Editing a nanobody against a peroxiredoxin

Our target was a thioredoxin-dependent peroxiredoxin from Flavobacteriales.

Target sequence: MQNNNRTSLKSKLDEKKENFELKADDNKKRAYKEGQESVEKSGIVSSAKQVGEKAPNFTLNNALGQPVELNNYLKKGNVVLTWYRGGWCPYCNITLHELQQELPNFKANGATLIALTPELPDKSISTAEKHDLEFEVLSDLGNKIAKEYGIVFKLTDEVAEMYNKSFDMNGYNGDKSNELPLAATYIINKSGEIIYAFLDADYRNRAEPSEITAFLKKN

Starting nanobody, numbered sequentially along the chain: EVQLVESGGGLVQPGGSLRLSCAASGFTFSDYAMGWFRQAPGQEREFVALIYRGNGSTDYEDSAKGRFTISRDNAKNTVYLQMNSLKPEDTGVYFCAAIDPFEGDYTDMDYWGQGTQVTVSS

Every structure and every effect on binding here was a computational prediction, not a measurement.

If I had to sum up the binder edits Phe102Gln and Gly104Tyr, the prediction was far worse. In CDR3, Phe102 had nestled among the target's Tyr32, Trp88, Pro90, Tyr91, Tyr163, Phe167 and Tyr203, while the Gly104 backbone hydrogen-bonded to target Lys28. No reliable pose emerged. Polar glutamine may have suited that aromatic pocket poorly, or tyrosine may have crowded the loop. The starting nanobody remained our template, the best design so far.

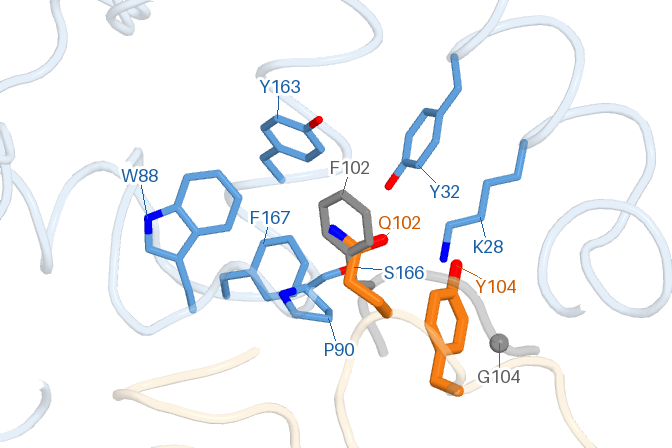
Phe102Gln and Gly104Tyr, with old side chains gray, new ones orange, and target residues including Lys28, Tyr32 and Trp88 blue. Here and below, any dashes link polar atoms that lie close in one sampled model; the text follows the consensus of the predictions, so the two can differ.

When we introduced Asp105Glu, we saw far looser predicted binding. The binder's aspartate had hydrogen-bonded to the backbone of target Asp25, despite their like charges. The new design could not be placed confidently, but since the charge was unchanged, I suspect the extra length.

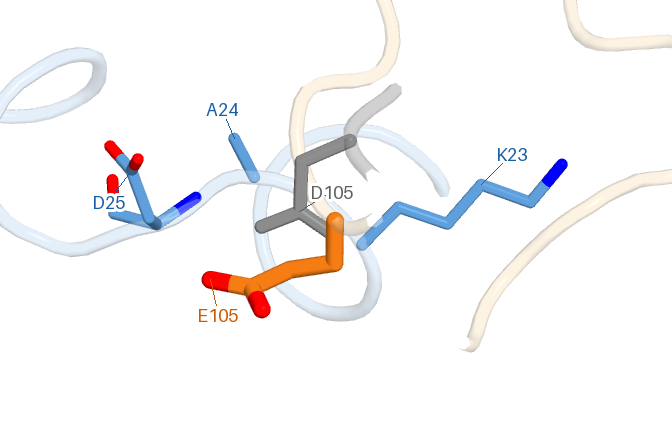
Asp105Glu laid onto the template's pose, near target Lys23, Ala24 and Asp25.

Next came the binder carrying Arg53Leu and Phe102Ile, which roughly matched the template in predicted binding. In CDR2, Leu53 kept arginine's contacts with target Ser166 and Phe167 but lost Trp88 and Tyr172. Ile102 touched less of the pocket, though its backbone gained a hydrogen bond to target Lys28. Gains and losses may have balanced, and neither edit was kept.

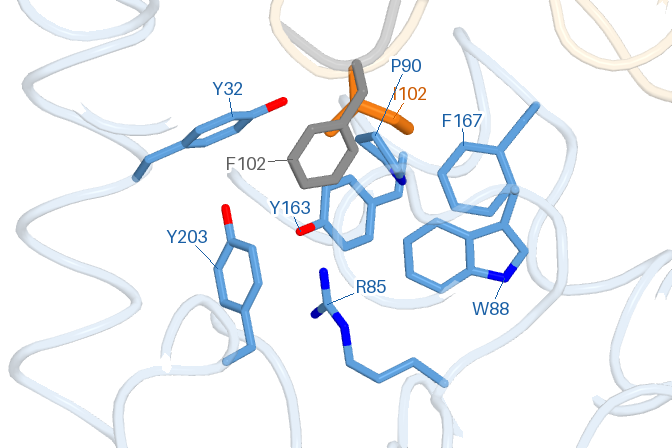
Phe102Ile among target residues including Tyr32, Trp88 and Phe167.

In a word, the prediction for Ser57Glu was neutral. Both side chains rested against target Lys165, and glutamate formed no salt bridge despite the opposite charge. The template stood.

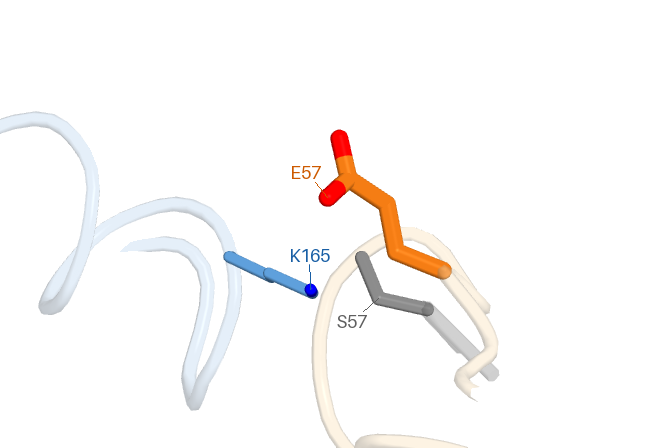
Ser57Glu beside target Lys165.

With Phe102Thr, we saw looser modelled binding. No dependable pose replaced the old one, but threonine, small and partly polar, probably could not fill the aromatic pocket as phenylalanine had, or even as well as the more hydrophobic isoleucine.

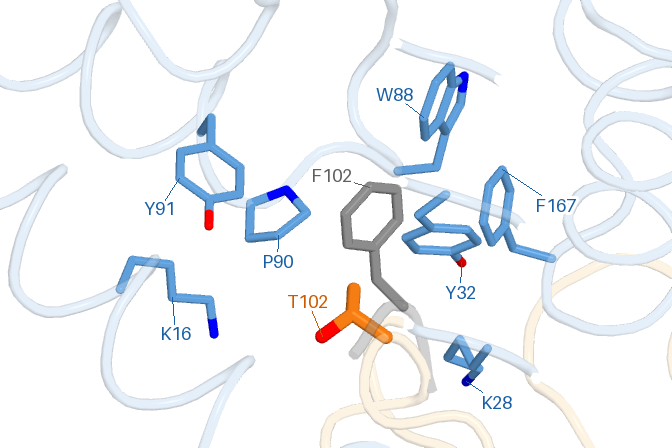
Phe102Thr laid onto the template's pose, near target Tyr32, Trp88 and Tyr91.

The design carrying Arg53Phe and Asp100Ser was predicted to underperform the template. Arg53 had lain against target Trp88 and Phe167 and hydrogen-bonded to Tyr172, whereas Asp100 only grazed target Pro90. A rigid ring may have fitted badly, or serine may have altered CDR3; the uncertain pose could not tell us.

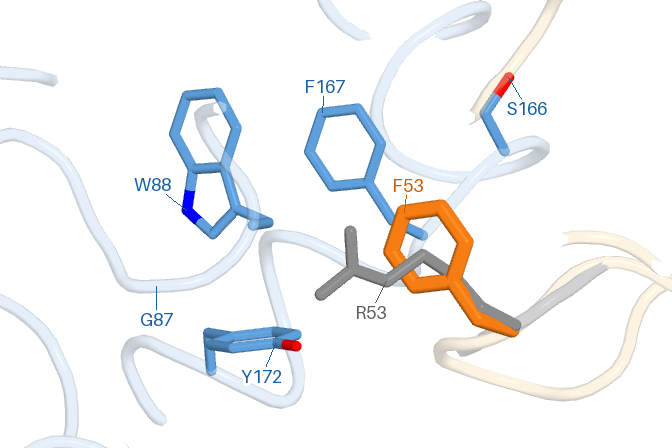
Arg53Phe laid onto the template's pose, near target Trp88, Phe167 and Tyr172.

My word for the prediction on Ser57Asp with Glu103Tyr would be worse. Ser57 had touched target Lys165, while Glu103 had made a salt bridge to target Lys16 and a hydrogen bond to Tyr91. Losing that charge pair was a plausible cause, though the pose was unreliable and the edits came together.

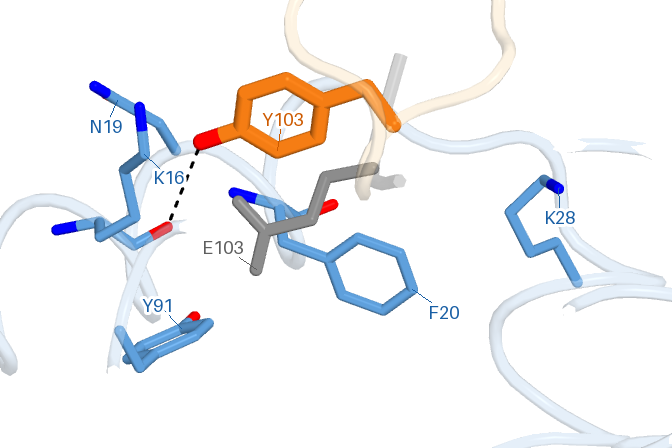
Glu103Tyr near target Lys16, Phe20 and Tyr91.

When Tyr52Lys went in, we saw weaker predicted binding. The binder's tyrosine had leaned on target Lys165 and Ser166. No convincing pose emerged, but lysine removed a broad packing surface and may have brought two positive charges together.

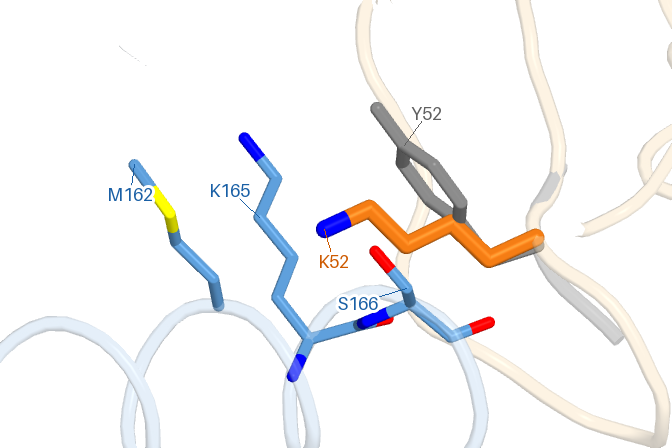
Tyr52Lys laid onto the template's pose, near target Met162, Lys165 and Ser166.

Then came the binder carrying Tyr52Asn and Ser57Lys, which fell short of the template in modelled binding. Both original residues had contacted target Lys165. Without a trustworthy pose, I can only suggest that asparagine offered too little surface, or that the new lysine repelled the target's.

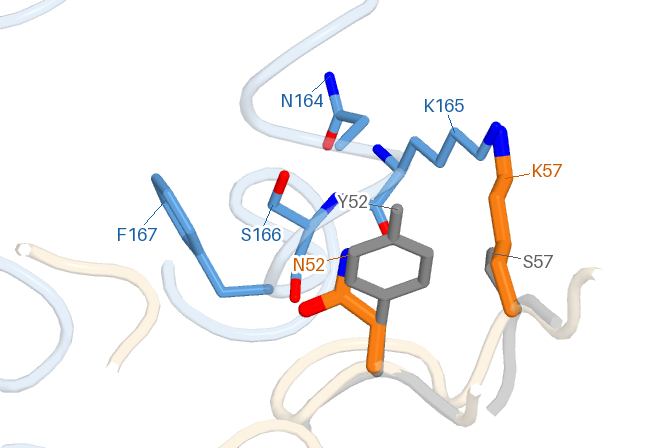
Tyr52Asn and Ser57Lys laid onto the template's pose, near target Lys165 and Ser166.

To sum up Asp31Ile with Tyr52Lys, the computed verdict was worse. In CDR1, Asp31 had formed a salt bridge with target Lys130, which isoleucine could not supply, and the new pose was uncertain. Tyr52Lys had already hurt alone, so this told us little about position 31.

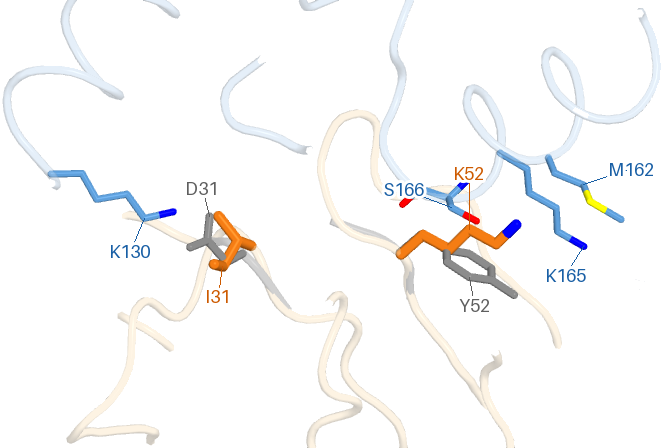
Asp31Ile and Tyr52Lys laid onto the template's pose, near target Lys130 and Lys165.

When we introduced Ser57Asn and Thr107Asn, we saw tighter predicted binding. Where serine had simply touched target Lys165, asparagine hydrogen-bonded to its backbone, a job well suited to an amide. Binder position 107 made no lasting contact before or after, while Asp105 gained packing against target Asp25. The new bond may explain the gain, though neither edit was tested alone. This design became the template.

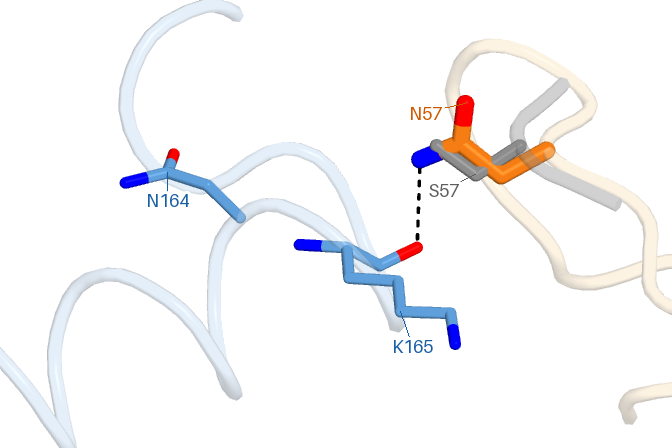
Ser57Asn beside target Asn164 and Lys165.

The binder carrying Arg53Ile and Asp108Asn outperformed that new template in predicted binding. Ile53 gave up target Trp88 and Tyr172, kept Phe167, and made a backbone hydrogen bond with Ser166. Asp108 had only brushed target Leu22 and Lys23, whereas Asn108 settled against Lys23 and bonded to its backbone. The binder's Glu103 also engaged target Tyr91. These bonds perhaps outweighed arginine's reach, and both edits were carried forward.

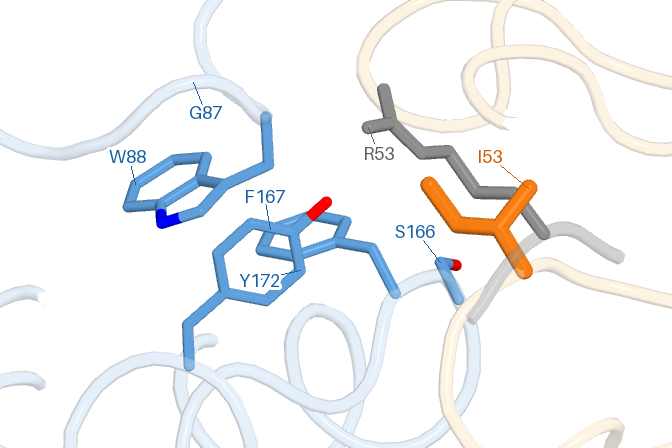
Arg53Ile near target Trp88, Ser166 and Phe167.

For Asn55Ile with Asp59Gly, the one-word prediction was worse. Binder position 55 touched target Asp168 either way, but glycine lost Asp59's salt bridge to target Lys165. The hydrogen bonds to target Ser166 and Tyr91 also disappeared. The missing charge or glycine's flexibility could have been responsible, though I cannot clear the isoleucine.

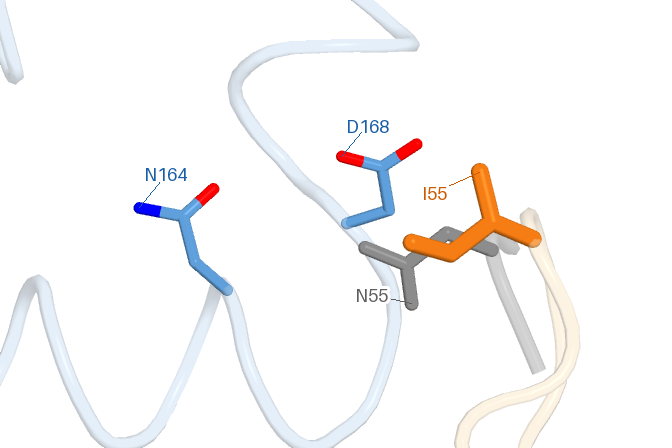
Asn55Ile beside target Asn164 and Asp168.

With Glu103Arg and Gly104Gln, we saw far looser computed binding. Glu103 had paired with target Lys16, and the Gly104 backbone had bonded to target Lys28. No credible pose remained. Reversing the charge probably invited repulsion, and glutamine may have strained a turn that suited glycine.

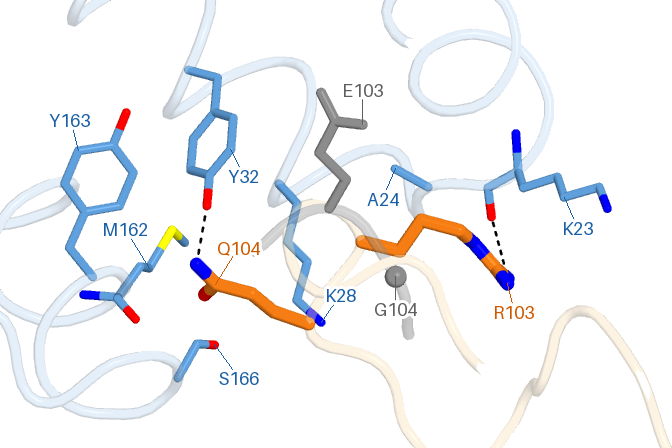
Glu103Arg and Gly104Gln with target residues including Lys23, Lys28 and Tyr32.

The design carrying Tyr106Glu was about level with the template in predicted binding. Neither side chain held a steady contact with the target, which may be why it mattered little. Tyrosine stayed.

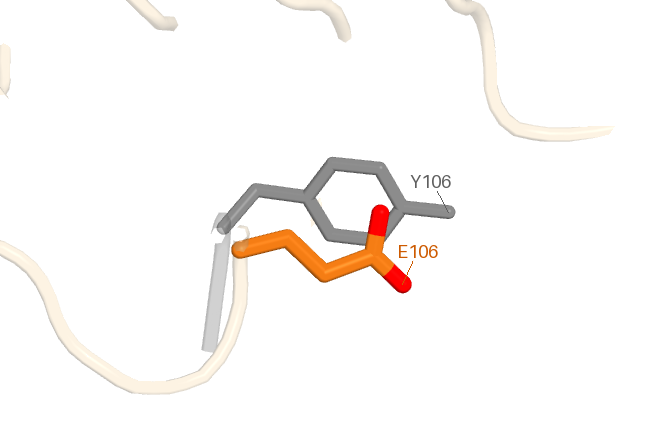
Tyr106Glu, with no target residue close enough to draw.

If I had to put Ile99Ser in a word, the prediction was better. Neither residue steadily touched the target, so direct contacts did not explain it. Nearby, the binder's Pro101 traded target Ser166 for Trp88 and Phe167, Tyr106 gained a hydrogen bond to target Asp25, and Asp105 no longer held its charge close to that aspartate. The smaller residue may have let CDR3 settle differently, and the edit was kept.

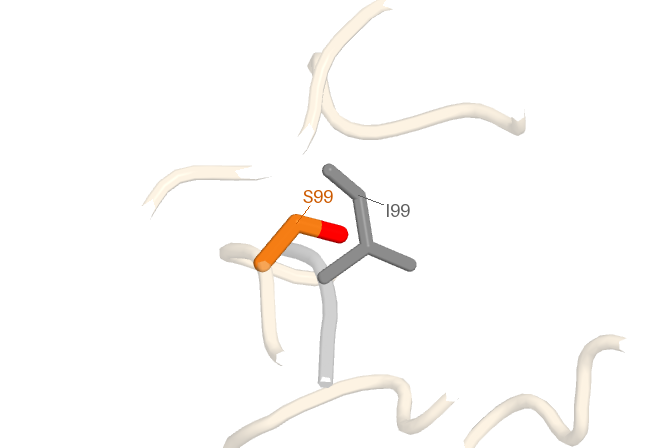
Ile99Ser, with no target residue close enough to draw.

The best design overall thus carried Arg53Ile, Ser57Asn, Ile99Ser, Thr107Asn and Asp108Asn. It was predicted to bind far better than the starting nanobody, with a confidently modelled interface.

Final sequence: EVQLVESGGGLVQPGGSLRLSCAASGFTFSDYAMGWFRQAPGQEREFVALIYIGNGNTDYEDSAKGRFTISRDNAKNTVYLQMNSLKPEDTGVYFCAASDPFEGDYNNMDYWGQGTQVTVSS

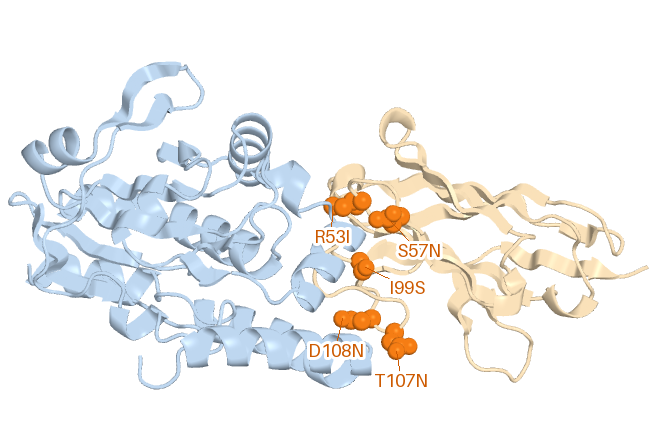
The final complex, with the target pale blue, the binder pale orange, and side chains that differ from the start as orange spheres.

So what did this target want? The predictions favored a sizeable hydrophobic side chain at binder position 102 for the aromatic pocket, with phenylalanine retained and isoleucine tolerated alongside Leu53. They favored keeping Tyr52, Gly104 and the short Asp105, along with acids at 31, 59 and 103 facing target Lys130, Lys165 and Lys16. They also favored isoleucine at 53, hydrogen-bonding asparagines at 57 and 108, and a small serine at 99 behind the interface. Of these preferences, only those at 52, 99, 102 and 105 had support from single edits.

The predictions argued against polar side chains at 102, a longer acid at 105 and lysine at 52. More tentatively, because those edits came in pairs, they argued against bulk at 104 and against removing the acids that met the target's lysines.